Antibody Fv mutations against an ACB domain-containing protein from Orbilia

The target was an ACB domain-containing protein from Orbilia, possibly a single domain of it.

Target sequence: MPPTKPTPFTLATITAIKHLTPKIESNPDPLQSIRDSTSLYGLYMQATIGDYRRPFPTNPDIYERTAWLKWMSHKGMSQAEAQKQYVEMVSRLMAEYGVED

Starting Fv, numbered sequentially along each chain: VH: QITLKESGPTLVKPTQTLTLTCTFSGFSMSERAAGISWIRQPPGKALEWLASIYAFNVKFNNPSLKSRLTVTKDTSKNQVVLTMTNMDPVDTATYYCARVLITSSGTYYLDVWGQGTLVTVSS VL: DIQMTQSPSSLSTSVGDRVTITCRASQGIEDSVAWYQQKPGKAPKLLIYAADNLQSGVASRFSGSGSGTDFTFTISSLQPEDVATYFCQQDWDGRFTFGQGTKLEIK

This is the structural model for those sequences.
Amino acid sequence: MPPTKPTPFTLATITAIKHLTPKIESNPDPLQSIRDSTSLYGLYMQATIGDYRRPFPTNPDIYERTAWLKWMSHKGMSQAEAQKQYVEMVSRLMAEYGVED
Amino acid sequence: QITLKESGPTLVKPTQTLTLTCTFSGFSMSERAAGISWIRQPPGKALEWLASIYAFNVKFNNPSLKSRLTVTKDTSKNQVVLTMTNMDPVDTATYYCARVLITSSGTYYLDVWGQGTLVTVSS
Amino acid sequence: DIQMTQSPSSLSTSVGDRVTITCRASQGIEDSVAWYQQKPGKAPKLLIYAADNLQSGVASRFSGSGSGTDFTFTISSLQPEDVATYFCQQDWDGRFTFGQGTKLEIK
């Protein structure tokens, strides 16, 4: 079977997990850290799963609530469009956090 | 081949903090909205879910244990770490980590489990 | 918190018999149920996910059905290697709960 060429989405995900997420997690501003990590999560879930279809968990903490809101905010967005926006967000956050090569 | 393995102490004294490590191989969280869940089973009793961690450090916790649990991830080492504070003899159980997958319709399932590690909490 | 009530708690039957185990969810959860097999001293093994999807590599004698609150797990013809405890699990809101289990034995 011939090797599958990685998509821009797959490459951005590998880069984000390996290089970007550790920088976001160590951000001394905890609100910015939560916002950036859940923003990536929301687009990632829309790109891989599609629309959020389950009820919101009862009594969520701020992290759970933010992650749910970010994913749900993309309801109706196609998976292809979510992949595109995800790649763009990874690029923007990499520049903001100083992640290169 | 996908594998998960739990490691950590097998004996803990009451009030101590338990730290367990799940080391996994053969998959990447970048491939399929995958996560790692921790589940425990007291001897002869039902399974109890503890926590799940997904990409970008997004976490869900069992609400009844939330104040005692911390889950972290080190993607460079393919490891997930569970910390559980203030251990009590009732926390004696086999602790498992498992891969959680999410279907396109939004259901979750635990498709590969580690072999488990028995943690005994006793004076 | 979504409770999964599993029935029966134990079952003893003969090789070749049809086995039926049920789970009832405390609220509607659509198809958000998985079924696991656990042999003594071993980790659980996934058999069925999303109520009726057979996991890869699992024998076709295992099946699941149901939606909403009532779910059924079936072994069409019991084999000796099927002696185990079986658990249902709900996954409705990303917070999992398990049934108490059904011990299956052969007469």

Every effect reported here rests on a model's rating of a predicted interface, so both structures and outcomes were computed rather than measured.

The first mutant combined heavy S30Y with heavy G106K and was predicted to be damaging. Heavy S30 in CDR-H1 had touched target T13, and tyrosine also reached target I14, I17 and Y44. In CDR-H3, lysine kept the glycine's backbone hydrogen bond to target R54 and added contacts with target I49 and D51, but brought a positive charge close to target R53. That repulsion may have outweighed the extra contacts, although neither mutation was tested alone. The starting design remained the parent sequence.

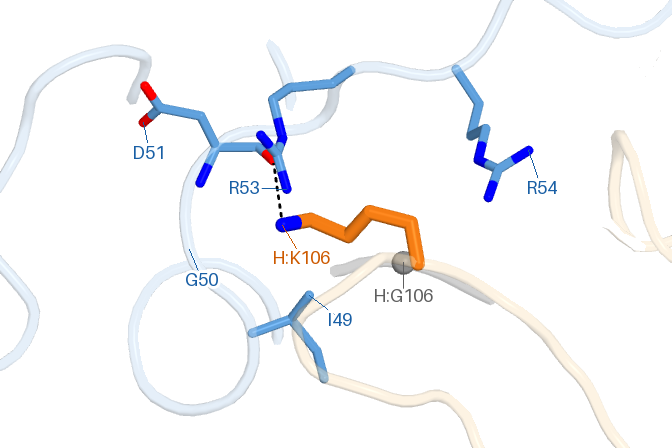
Heavy G106K is shown beside target I49, D51, R53 and R54, with the old side chain gray, the new one orange and the target's residues blue. Each close-up shows one of several predicted models, with close polar atoms joined by dashes; the text follows the consensus of the predictions, so the two can differ.

Light D31N, in CDR-L1, was predicted to be tolerated, leaving the design about level with the parent sequence. The aspartate had formed a salt bridge with target R54, which the neutral asparagine only grazed. This bridge therefore seemed dispensable, but the mutation was not carried forward.

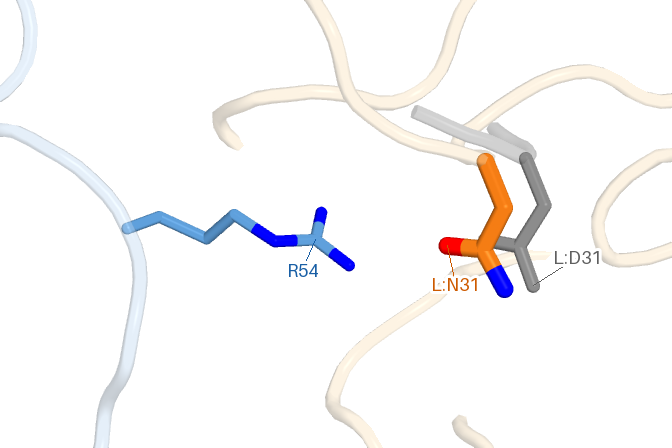
Light D31N is shown with target R54.

For heavy F56I, in CDR-H2, the prediction was severely damaging. The phenylalanine had nestled among target I17, S37, L40, Y41, Y44 and Y86, whereas the mutant could not be placed on the target with confidence. A shorter, branched side chain probably could not fill this tyrosine-rich pocket as the flat ring had.

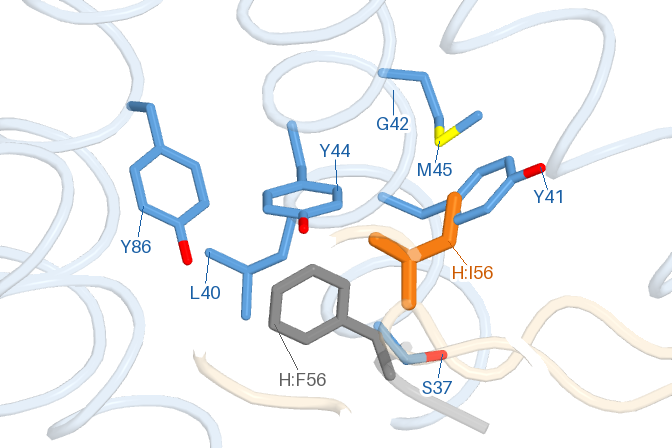
Heavy F56I is overlaid on the parent sequence's pose, among target S37, L40, Y41, Y44 and Y86.

Heavy R32G together with heavy Y108W was predicted to be advantageous. Heavy position 32 made only marginal contact as either arginine or glycine. Heavy Y108 had lacked a stable partner, while the larger tryptophan lay against target M45. Elsewhere, light D91 gained a salt bridge with target R54, and heavy A33 lost contact with target I49. Either added hydrophobic packing or removal of a little-used arginine could have helped. Both mutations entered the parent sequence.

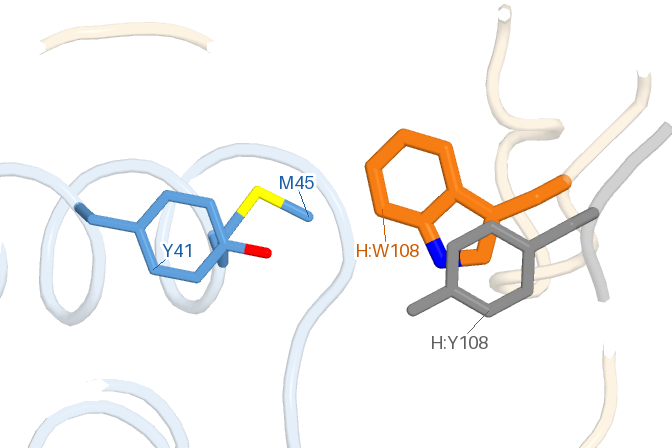
Heavy Y108W is shown near target Y41 and M45.

Heavy T107Y, in CDR-H3, was predicted to be damaging. Threonine had hydrogen-bonded to target R54, whereas tyrosine merely rested against it. Among other shifts, heavy W108 lost its contact with target M45. The bulky ring may have unsettled the loop as well as costing a polar contact, and threonine was retained.

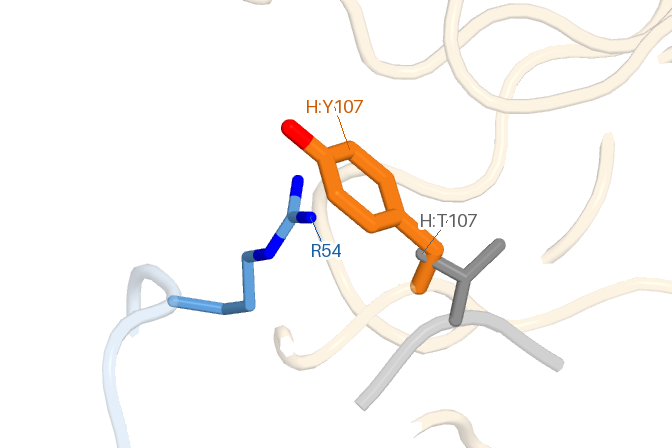
Heavy T107Y is shown next to target R54.

Heavy G106N came out as advantageous in the prediction. Asparagine preserved the backbone hydrogen bond to target R54, added hydrogen bonds to the backbone of target D51 and R53, and packed against target Y52 and R54. A short, neutral amide seemed well suited to the exposed backbone of this charged loop. Other contacts shifted too: heavy K66 gained a salt bridge with target D61, while light D91 lost its bridge with target R54. This mutant became the parent sequence.

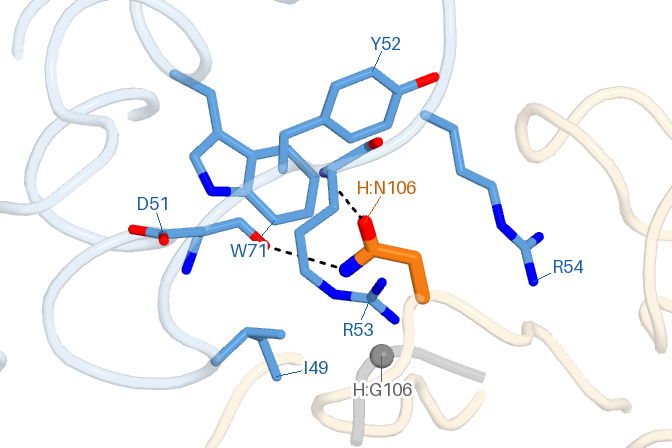
Heavy G106N is shown with target D51, Y52, R53 and R54.

Heavy V58S, in CDR-H2, was predicted to be strongly damaging. Valine had packed against both target Y41 and Y63, and serine reached only Y41. A small hydroxyl-bearing side chain was probably a poor substitute for a nonpolar one against these aromatic rings.

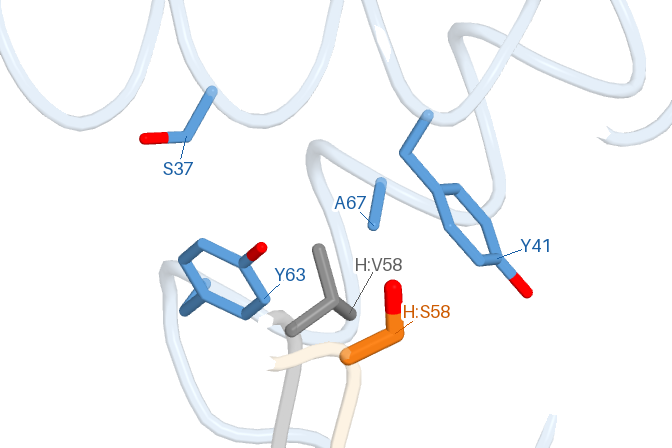
Heavy V58S is shown among target S37, Y41, Y63 and A67.

In CDR-L3, light W92Y with light D93N was predicted to be advantageous. Tyrosine kept the tryptophan's packing against target R54 and P55, though not its backbone hydrogen bond to R54. Asparagine stayed against target P57, as aspartate had, and added a hydrogen bond to target Y52. Light E30 also gained packing against target R54. The new hydrogen bond was a plausible contributor, but the two mutations were never separated. Both were carried into the parent sequence.

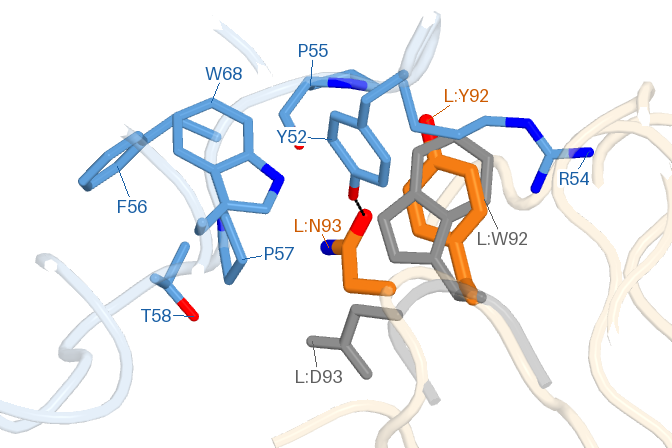
Light W92Y and light D93N are shown with target Y52, R54, P55 and P57.

The mutant carrying heavy N61D and heavy N106Y was predicted to be severely damaging. Heavy N61 had made a backbone hydrogen bond to target E64; aspartate lost it and sat near the like charge of target D61. Tyrosine at heavy 106 packed against target I49, R53 and R54, but gave up the asparagine's contact with target Y52 and its bond to the R53 backbone. Charge repulsion and excess bulk may both have contributed.

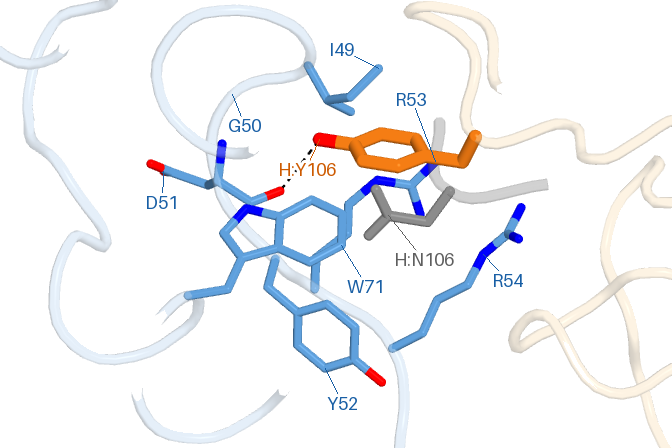
Heavy N106Y is shown beside target I49, D51, Y52, R53 and R54.

Pairing heavy N57K with heavy N106R gave a strongly damaging prediction. In CDR-H2, heavy N57 had hydrogen-bonded to target E25 and, through its backbone, to target Y63. Lysine formed a salt bridge with E25 but lost the bond to Y63. Arginine at heavy 106 lost the bond to the target R53 backbone and placed positive charge near that residue, as lysine had earlier. Repulsion was again a possible cause, though it was not isolated.

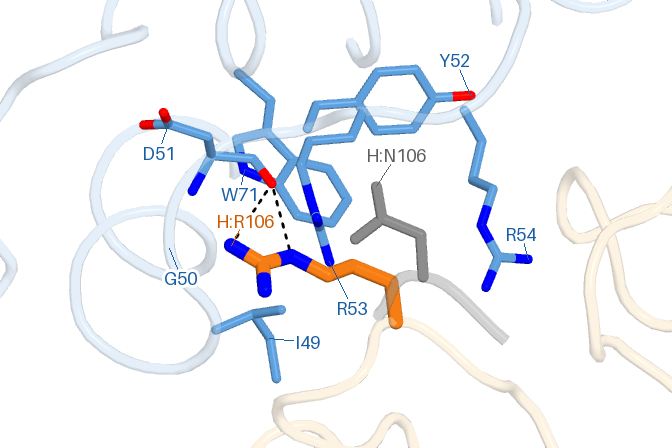
Heavy N106R is shown near target I49, D51, R53 and R54.

Heavy N57Y with light R95H was predicted to be damaging. Tyrosine retained the hydrogen bonds to target E25 and Y63 and also reached target T21. In CDR-L3, light R95 had made a salt bridge with target E64 and a hydrogen bond to the target T58 backbone, whereas histidine only touched and hydrogen-bonded to E64. Losing the arginine's reach and charge was one plausible cost, although heavy-chain contacts with target Y44 and Y52 also disappeared.

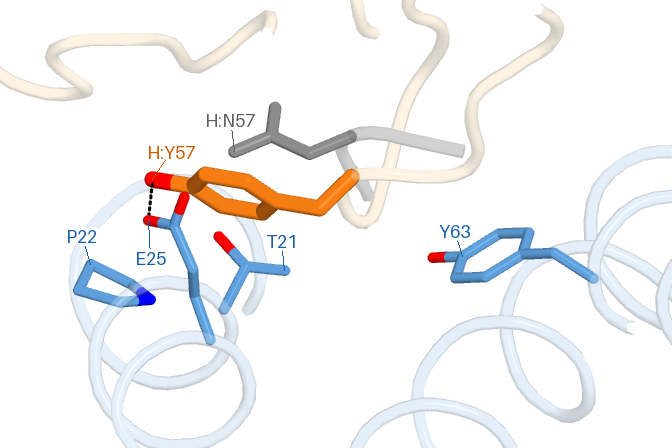
Heavy N57Y is shown with target T21, E25 and Y63.

Heavy N106G, a return to the starting residue, was predicted to be damaging. Glycine kept only the backbone hydrogen bond to target R54, losing the asparagine's packing and its bonds to target D51 and R53. Heavy W108 also came away from target Y52 and W71. This single reversal supported the inference that the asparagine side chain itself was useful.

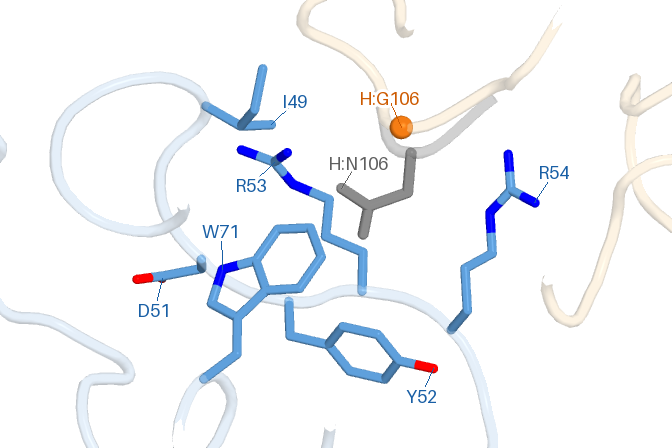
Heavy N106G is shown with target D51, Y52, R53, R54 and W71.

Combining heavy N57G with heavy N106G was predicted to be severely damaging. Glycine at heavy 106 again kept just its backbone bond to target R54, and glycine at heavy 57 scarcely met the asparagine's partners, target E25 and Y63. Because the drop exceeded that for heavy N106G alone, heavy N57 appeared to matter too, perhaps through its hydrogen bonds or by keeping CDR-H2 less flexible.

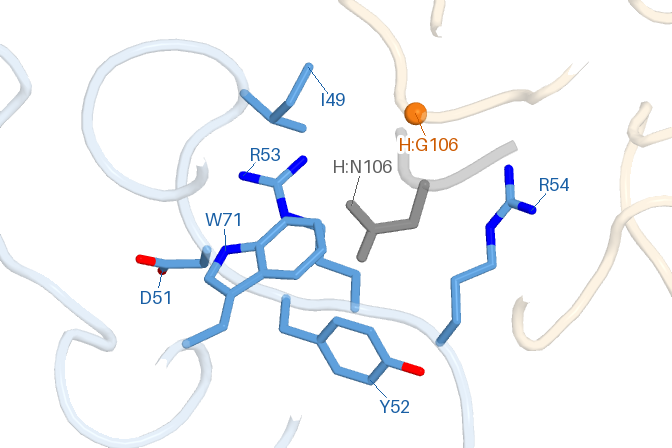
Heavy N106G, from the double mutant, is shown beside target D51, Y52, R53 and R54.

For heavy N57K with light E30W, the predicted effect was damaging. Lysine replaced the hydrogen bond to target E25 with a salt bridge, this time keeping the backbone bond to target Y63. Tryptophan in CDR-L1 still lay against target R54 but could not reproduce the glutamate's salt bridge. That lost charge pair may have mattered, though the lysine could not be ruled out.

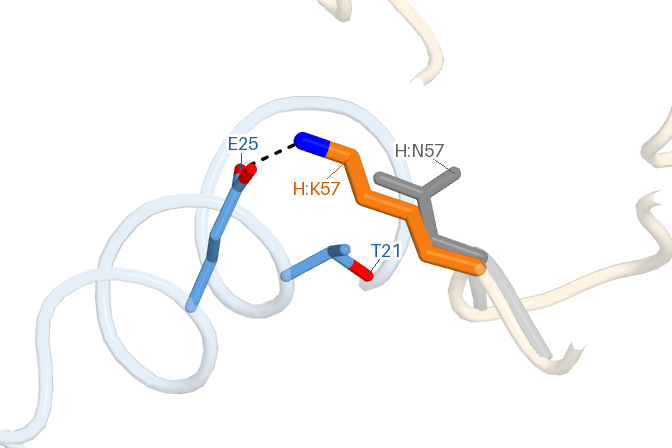
Heavy N57K is shown next to target T21 and E25.

Light S32D with light R95H was predicted to be damaging. Aspartate turned the serine's hydrogen bond to target R54 into a salt bridge, while light E30 stopped packing against that arginine. Histidine again lost the bond to target T58 and reduced the salt bridge with target E64 to a hydrogen bond. Heavy K66 also lost its bridge to target D61. Both mutants containing light R95H fared worse, which suggested a preference for arginine without establishing it.

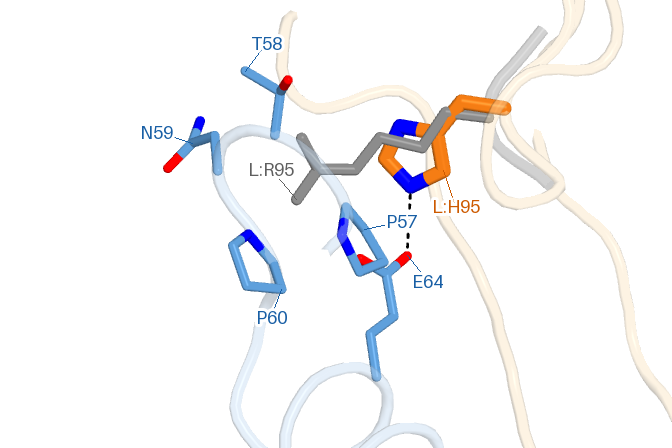
Light R95H is shown among target P57, T58 and E64.

The best design overall carried heavy R32G, G106N and Y108W together with light W92Y and D93N. It was predicted to be far better than the starting design, and its interface was modelled with confidence.

Final Fv: VH: QITLKESGPTLVKPTQTLTLTCTFSGFSMSEGAAGISWIRQPPGKALEWLASIYAFNVKFNNPSLKSRLTVTKDTSKNQVVLTMTNMDPVDTATYYCARVLITSSNTWYLDVWGQGTLVTVSS VL: DIQMTQSPSSLSTSVGDRVTITCRASQGIEDSVAWYQQKPGKAPKLLIYAADNLQSGVASRFSGSGSGTDFTFTISSLQPEDVATYFCQQDYNGRFTFGQGTKLEIK

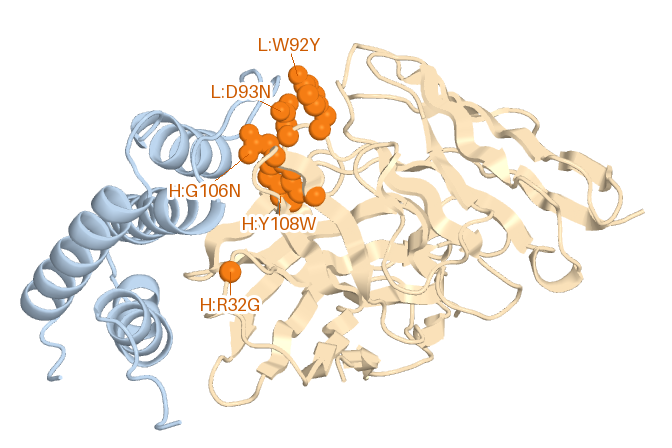
The final complex is shown with the target pale blue, the binder pale orange and the side chains that differ from the start as orange spheres.

The predictions favored a hydrophobic CDR-H2 core against the target's helices, with an aromatic ring at heavy 56 among target L40, Y41, Y44 and Y86, and a nonpolar side chain at heavy 58 against target Y41 and Y63. Along the target loop from D51 to R54, they favored compact, neutral hydrogen-bonding residues, namely asparagine at heavy 106 and threonine at heavy 107. Single mutations supported all four preferences.

Paired mutations gave less certain support to glycine at heavy 32 with tryptophan at heavy 108, and to tyrosine at light 92 with asparagine at light 93. They also pointed toward keeping heavy N57 by target E25, light E30 by target R54 and light R95 by target E64, whereas the charge at light 31 appeared optional when changed alone. The predictions argued against shrinking the hydrophobic core or making it polar, against bulky residues at heavy 106 and 107, and, more tentatively, against positive charge near target R53 or negative charge near target D61.